# Designing a nanobody against Anaplasma CutA

The target is CutA, the periplasmic divalent cation tolerance protein of Anaplasma. The site spans several helices and nearby loops, including the chain's tail. None of these nanobodies has been made or tested, so every structure and binding effect is a prediction.

Target sequence: MEDGLSVVYATFPDYDTAYKIGSSLLRDGVVACVNIFCNVTSMYMWDEEMHTGEECVAVMKTVKSLGEEAINRILEQHPYDIPALFSVDAERCSPAFLEWVALRTGAAVPPEKPIDKP

Starting nanobody: QVQLVESGGGLVQAGGSLRLSCAASGATFSLIAMTWFRQAPGKEREFVAAVHMRASLKTYLPSVKGRFTISRDNAKNTVYLQMSSLKPEDTAVYYCGGQPPDSDDPYSAKLYWGQGTQVTVSS

Folding the sequences together gives this model.
Amino acid sequence: MEDGLSVVYATFPDYDTAYKIGSSLLRDGVVACVNIFCNVTSMYMWDEEMHTGEECVAVMKTVKSLGEEAINRILEQHPYDIPALFSVDAERCSPAFLEWVALRTGAAVPPEKPIDKP
Amino acid sequence: QVQLVESGGGLVQAGGSLRLSCAASGATFSLIAMTWFRQAPGKEREFVAAVHMRASLKTYLPSVKGRFTISRDNAKNTVYLQMSSLKPEDTAVYYCGGQPPDSDDPYSAKLYWGQGTQVTVSS
Repeated sequence: MEDGLSVVYATFPDYDTAYKIGSSLLRDGVVACVNIFCNVTSMYMWDEEMHTGEECVAVMKTVKSLGEEAINRILEQHPYDIPALFSVDAERCSPAFLEWVALRTGAAVPPEKPIDKP
Repeated sequence: QVQLVESGGGLVQAGGSLRLSCAASGATFSLIAMTWFRQAPGKEREFVAAVHMRASLKTYLPSVKGRFTISRDNAKNTVYLQMSSLKPEDTAVYYCGGQPPDSDDPYSAKLYWGQGTQVTVSS
């Protein structure tokens, strides 16, 4: 297998938004699994003032070859104009986890032999 | 449940082209990937190409990359394998496989399979 792990980080205004978008990617096999962290304090400077708010962060795992697709799909559904959204390719990944991710996303083929008849 | 039917095989001269089709029917909305395998007499089954049904991911066996192109037509629930620059070593029965979404046990791999279509490349 020549692919690798990509980790997609995205912020969302609330749990329901993170869940809806994460579920959509899971059902379509674009990501293998999603961690959702809520009660995250977001701090940023805007118009020379500090803004503080509460958000959710989703950390999604997929293969490198699907990273751009995952980002584009999140952008299409995202309520923000400029969400904090990016991916990081893992330099190293445990082989078993990478294989599991690849199977979940259709990037690898299950090892089962063909069944000759229905 | 999903049924897969391959077609488009035949006899072709080396350097020639063929297009294989795999028509899917039944609960096809559940498939996340469709795959072509091939098996030559006396050899083990070999992965050839796969296409993700809901993303732009395509994967190829290195020896066919650049010669074979996999594609899909979701309106017809059909996946194609365009084979060009065919060589005698491409001779095999070609099988279409369909990968459903995960079951409760990810390691009890389940693929739907077609019956295969013969491709013979003469020198």

Numbering runs sequentially along each chain rather than following an antibody scheme. Each candidate alters the best design so far and is compared with it.

## 1. Tyr107Lys

Does Tyr107Lys in the nanobody's CDR3 damage binding? It does; predicted binding suffers. The tyrosine only grazes the target's Ala96, yet with lysine there is no reliable binding pose. A flexible, charged chain may suit this spot less than a ring. The starting design stays.

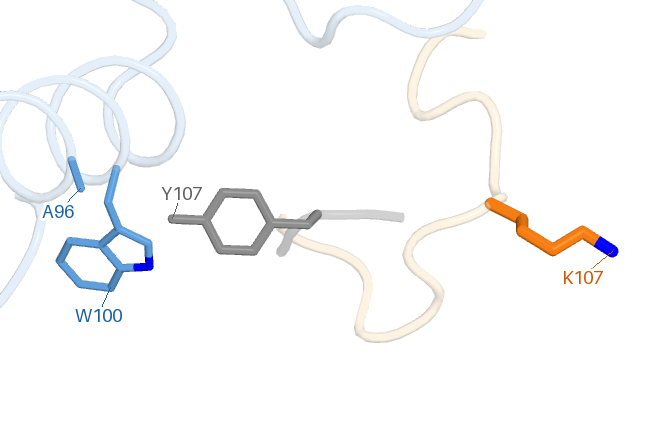
Tyr107Lys, overlaid on the earlier pose near the target's Ala96 and Trp100, with the old side chain gray, the new one orange and target residues blue. These views use one predicted model apiece and draw its polar contacts as dashes; some don't hold up in repeat predictions, and the text doesn't count them.

## 2. His52Arg

Would you expect His52Arg in CDR2 to destabilise the complex? Yes, it is predicted to be far less stable. Histidine hydrogen-bonds to the target's backbone at Gly29 and Thr105, whereas the arginine candidate cannot be placed with confidence and is dropped. Arginine can donate hydrogen bonds too, but is probably too long for this space.

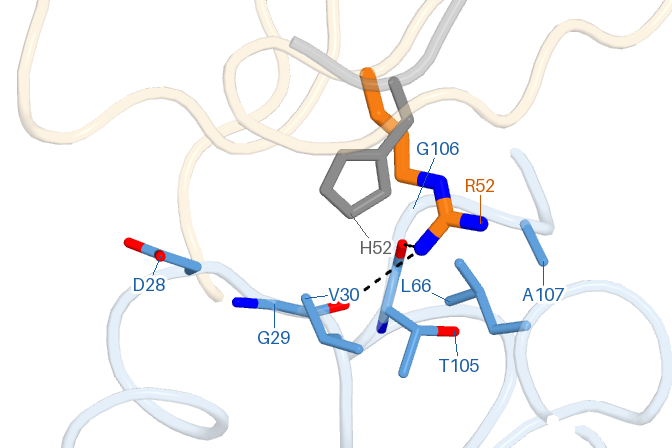
His52Arg beside the target's Asp28, Gly29, Thr105 and Gly106.

## 3. His52Gln and Tyr107Phe

Suppose only candidates that improve binding are worth keeping: does His52Gln with Tyr107Phe qualify? It qualifies; predicted binding goes up. Gln52 keeps histidine's backbone bonds and adds one to the target's Asp28. Phe107, lacking tyrosine's hydroxyl, settles against the target's Glu99, Trp100 and Leu103, a largely nonpolar surface suited to a plain ring.

Elsewhere, the binder's Ser56 gains hydrogen bonds to the target's Glu69 as Ala55 loses its packing there, and the binder's Leu111 reaches the target's Val109. This candidate cannot apportion the credit, and both replacements are carried forward.

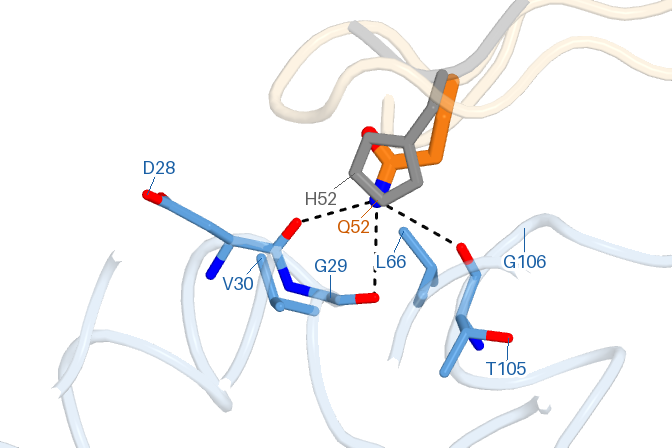
His52Gln among the target's Asp28, Gly29, Thr105 and Gly106.

## 4. Pro101Leu

By your best estimate, does Pro101Leu in CDR3 strengthen, weaken or preserve binding? It strengthens it, by this prediction, and joins the best design so far. Proline has no lasting target contact, and leucine only brushes the target's Arg27 and Arg104, while the binder's Ser56 loses its side-chain bond to the target's Glu69. These contacts do not explain the gain; removing proline may let the loop settle differently.

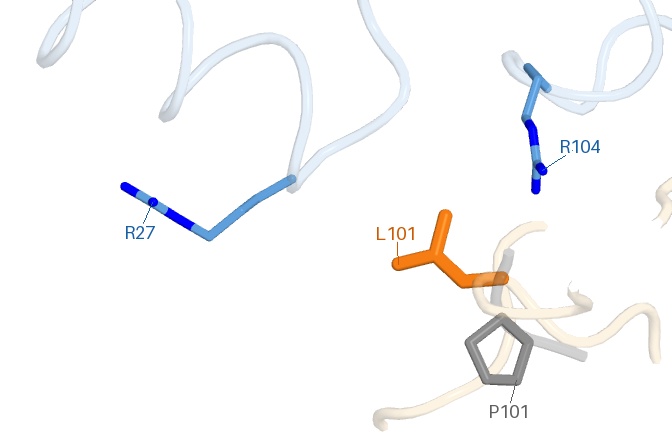
Pro101Leu near the target's Arg27 and Arg104.

## 5. Gln52His

Is binding harmed by Gln52His, which restores the original CDR2 residue? It is; modelled binding suffers. Histidine still bonds to the target's Gly29 and Thr105 but gives up the Asp28 bond and packing on Gly106. New contact between the binder's Ile32 and the target's Gly29 does not compensate. Glutamine stays, its flexible amide apparently fitting these backbone groups better than a rigid ring.

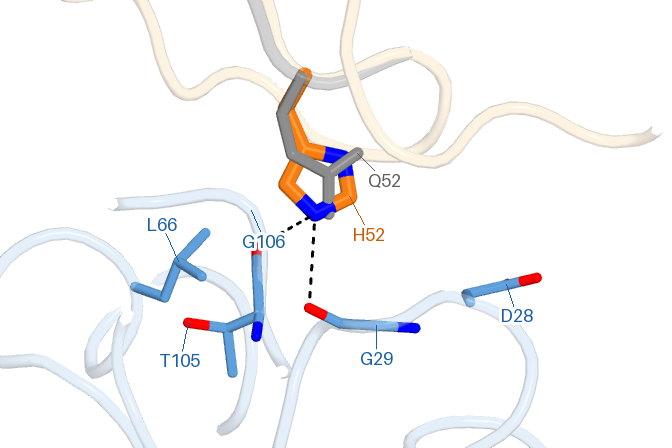
Gln52His beside the target's Asp28, Gly29, Thr105 and Gly106.

## 6. Ser56Phe and Phe107Val

Are Ser56Phe in CDR2 and Phe107Val in CDR3 likely to destabilise the complex together? Yes, the predicted loss is large, and neither is kept. Phe56 retains the backbone bond to the target's Glu69 and adds packing there. Phe107 touches the target's Glu99, Trp100, Leu103, Ile115 and Pro118, but valine reaches only Leu103. That shrunken contact is a plausible cause, though neither replacement is tried alone.

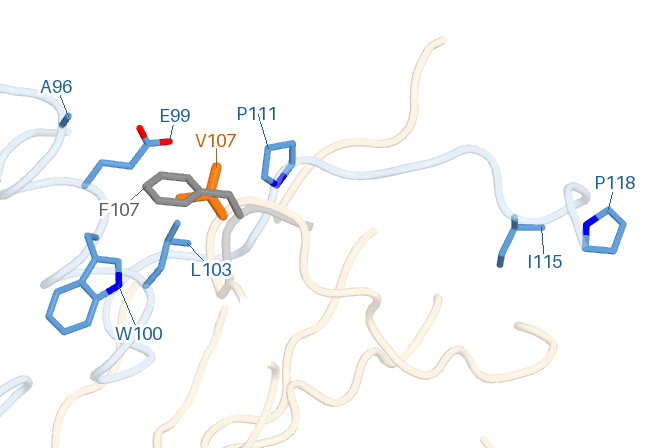
Phe107Val with the target's Glu99, Trp100, Leu103, Ile115 and Pro118.

## 7. Ile32Ser

If the budget covers only improved binders, does Ile32Ser in CDR1 make the cut? It doesn't; predicted binding drops sharply. Isoleucine rests against the target's Gly106, and serine leaves no dependable pose. Glycine exposes its backbone to close packing, which a small polar side chain probably cannot supply.

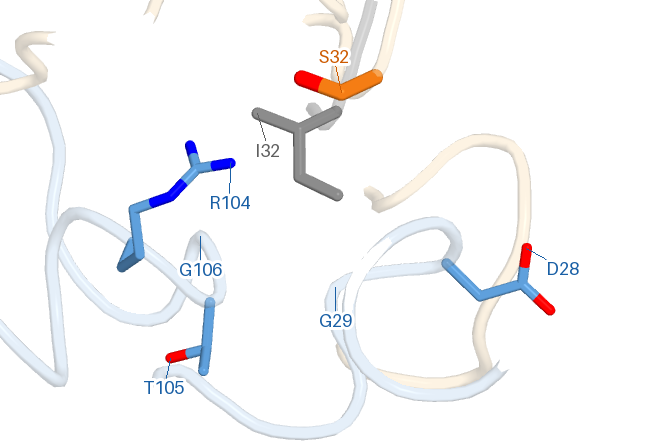
Ile32Ser near the target's Gly29, Thr105 and Gly106.

## 8. Ala55Arg

Would you estimate that Ala55Arg in CDR2 strengthens, weakens or preserves binding? It weakens it greatly, by this estimate, so alanine stays. Alanine sits lightly against the target's Val30, Leu66, Glu69 and Arg73. Arginine could in principle pair with that glutamate, but no trustworthy pose emerges. Slight contact with several neighbours may signal a tight space rather than room to grow.

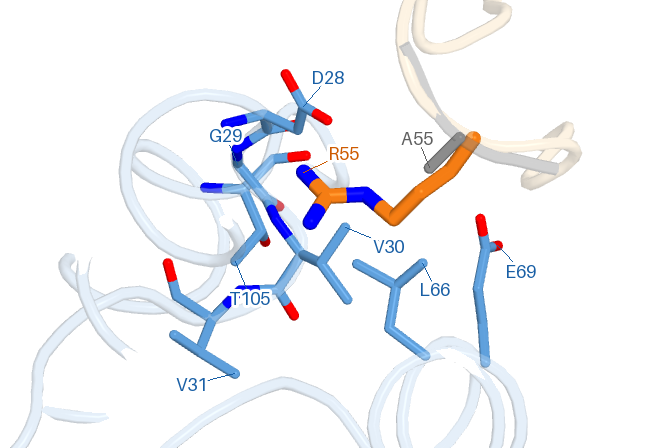
Ala55Arg, overlaid on the earlier pose near the target's Val30, Leu66 and Glu69.

## 9. Gln52Val and Gln99Arg

Do Gln52Val in CDR2 and Gln99Arg in CDR3 damage binding when combined? They do; predicted binding suffers badly, the pose becomes uncertain, and both are discarded. Valine's side chain cannot make Gln52's hydrogen bonds. Gln99 bonds to the target's backbone at Leu103 and Ala108 and lies against Pro110, a fairly nonpolar setting that may disfavor arginine's charge. Either replacement, or both, could be responsible.

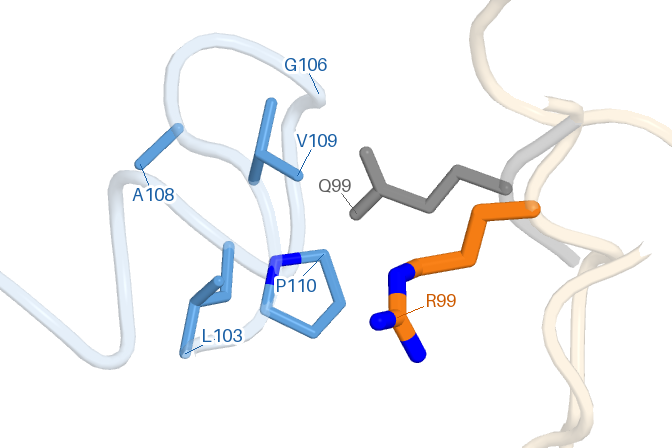
Gln99Arg, overlaid on the earlier pose near the target's Leu103, Ala108, Val109 and Pro110.

## 10. Leu111Gly

Should Leu111Gly in CDR3 make the complex less stable? Yes, it is likely destabilised, and leucine stays. Leucine covers the target's Val109 and Pro110; glycine holds no lasting contact, and the pose shifts.

The binder's Phe37, Phe107 and Ser56 pick up contacts with the target's Pro110, Val109 and Glu69, respectively. However, the binder's Arg45 loses a salt bridge to the target's Glu112, and the binder's Gln99 lets go of Ala108 and Pro110. Leucine seems to help hold the target's tail in place.

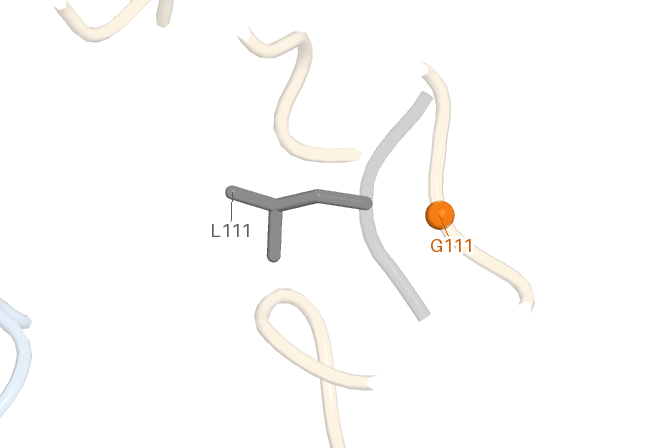
Leu111Gly, with the old binder overlaid on the new pose and no target residue close enough to draw.

## 11. Gln99Tyr

With room only for candidates that bind better, does Gln99Tyr in CDR3 earn a place? It does; computed binding goes up, making this the best design so far. Tyrosine keeps the hydrogen bond to the target's Leu103 backbone, forgoes the one to Ala108, and packs against Leu103, Val109 and Pro110. The binder's Thr35 also meets the target's Val109, and the binder's Leu101 now leans on the target's Arg104. A ring with a polar tip plausibly suits this nonpolar patch and its exposed backbone.

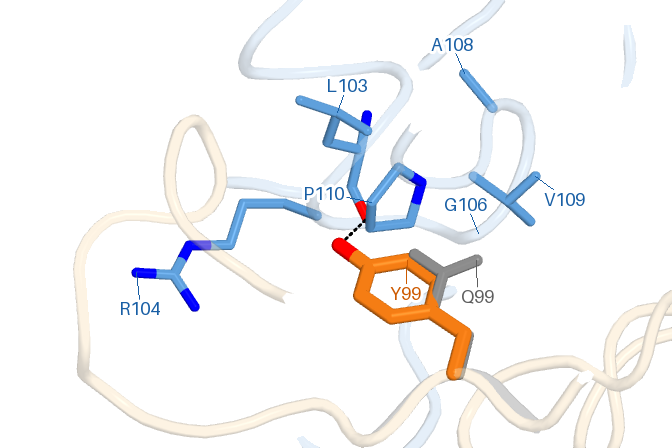
Gln99Tyr among the target's Leu103, Ala108, Val109 and Pro110.

## 12. Gln52His alongside Tyr99

With the binder's Tyr99 in place, does Gln52His strengthen, weaken or preserve binding? It weakens it severely, by this estimate. Histidine again forfeits the bond to the target's Asp28 and the packing on Gly106. This time the binder's Arg54 also loses its bond to the target's Arg27 backbone, suggesting that glutamine helps position its CDR2 neighbours. Glutamine is retained.

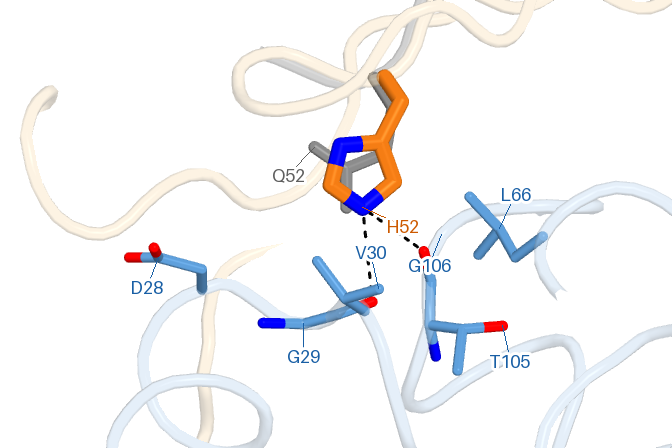
Gln52His with the target's Asp28, Gly29, Thr105 and Gly106.

## 13. Pro106Gln

Does Pro106Gln in CDR3 impair binding? It does; predicted binding declines, so proline stays. Proline nestles against the target's Trp100, Leu103 and Arg104, while glutamine merely skims Trp100. The binder's Ala109 gains contact with the target's Pro110, but the binder's Phe107 slips off Glu99 and Leu103, and its Gln52 leaves the target's Gly106. Proline's rigid ring probably both packs and braces the loop.

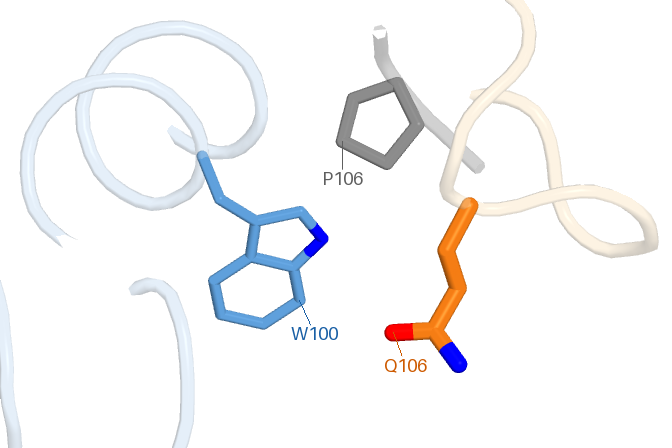
Pro106Gln near the target's Trp100, with the old binder overlaid on the new pose.

## 14. Ile32Ser alongside Tyr99

Would you expect Ile32Ser to destabilise the complex now that the binder carries Tyr99? Yes, it is predicted to be much less stable. Without isoleucine against the target's Gly106, the pose is again unreliable, and the candidate is dropped. The improved CDR3 apparently cannot make up for this CDR1 contact.

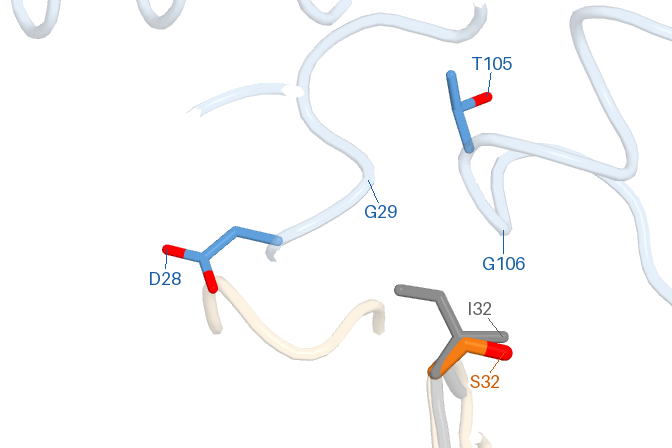
Ile32Ser, overlaid on the earlier pose near the target's Gly29, Thr105 and Gly106.

## 15. Leu111Ile

If only a gain in binding justifies the expense, does Leu111Ile in CDR3 qualify? It doesn't; predicted binding goes down, and leucine stays. Both side chains touch the target's Pro110, but the binder's framework residue Trp113 loses contact with the target's Glu112. The contacts explain little more; isoleucine's branch near the backbone may nudge the end of the loop.

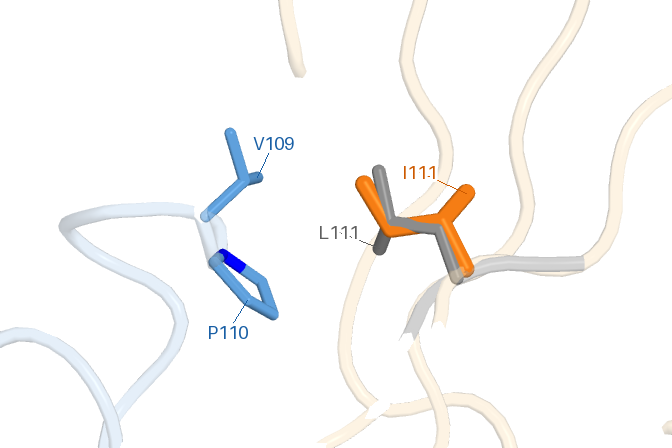
Leu111Ile beside the target's Val109 and Pro110.

## What this target wants from a binder

The best design overall is candidate 11, which carries His52Gln, Gln99Tyr, Pro101Leu and Tyr107Phe. It is predicted to bind far better than the starting nanobody, with a confidently modelled interface.

Final nanobody: QVQLVESGGGLVQAGGSLRLSCAASGATFSLIAMTWFRQAPGKEREFVAAVQMRASLKTYLPSVKGRFTISRDNAKNTVYLQMSSLKPEDTAVYYCGGYPLDSDDPFSAKLYWGQGTQVTVSS

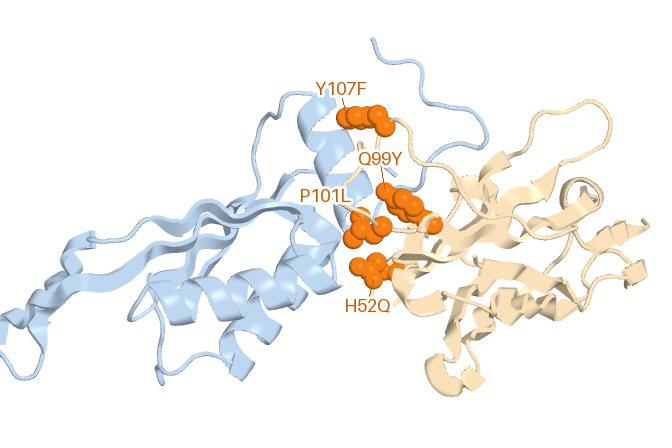
The final complex, with the target pale blue, the binder pale orange and side chains that differ from the start as orange spheres.

In CDR2, the predictions favor glutamine at 52, bonding to the target's backbone at Asp28, Gly29 and Thr105, and a small residue at 55. The binder's Arg54, Ser56 and Leu57 add contacts around the target's Arg27, Glu69 and Leu66, respectively. In CDR1, the predictions favor isoleucine at 32 against the target's Gly106.

In CDR3, they favor rings and nonpolar bulk. The binder's Pro106 and Phe107 cover the target's Trp100 and Leu103, though phenylalanine's own benefit is never isolated. Tyrosine at 99 combines packing with a backbone hydrogen bond, leucine at 101 meets the target's Arg104, and leucine at 111 rests on the target's Pro110. The binder's Thr35, Phe37 and Phe47 gather around the target's Val109, and its Arg45 and Trp113 meet Glu112.

The predictions argue against long, positively charged side chains at binder positions 52, 55 and 107, histidine at 52, serine at 32, glutamine at 106, and glycine or even isoleucine at 111. Valine at 52 or 107, phenylalanine at 56 and arginine at 99 fare poorly only in pairs, so their individual effects remain uncertain.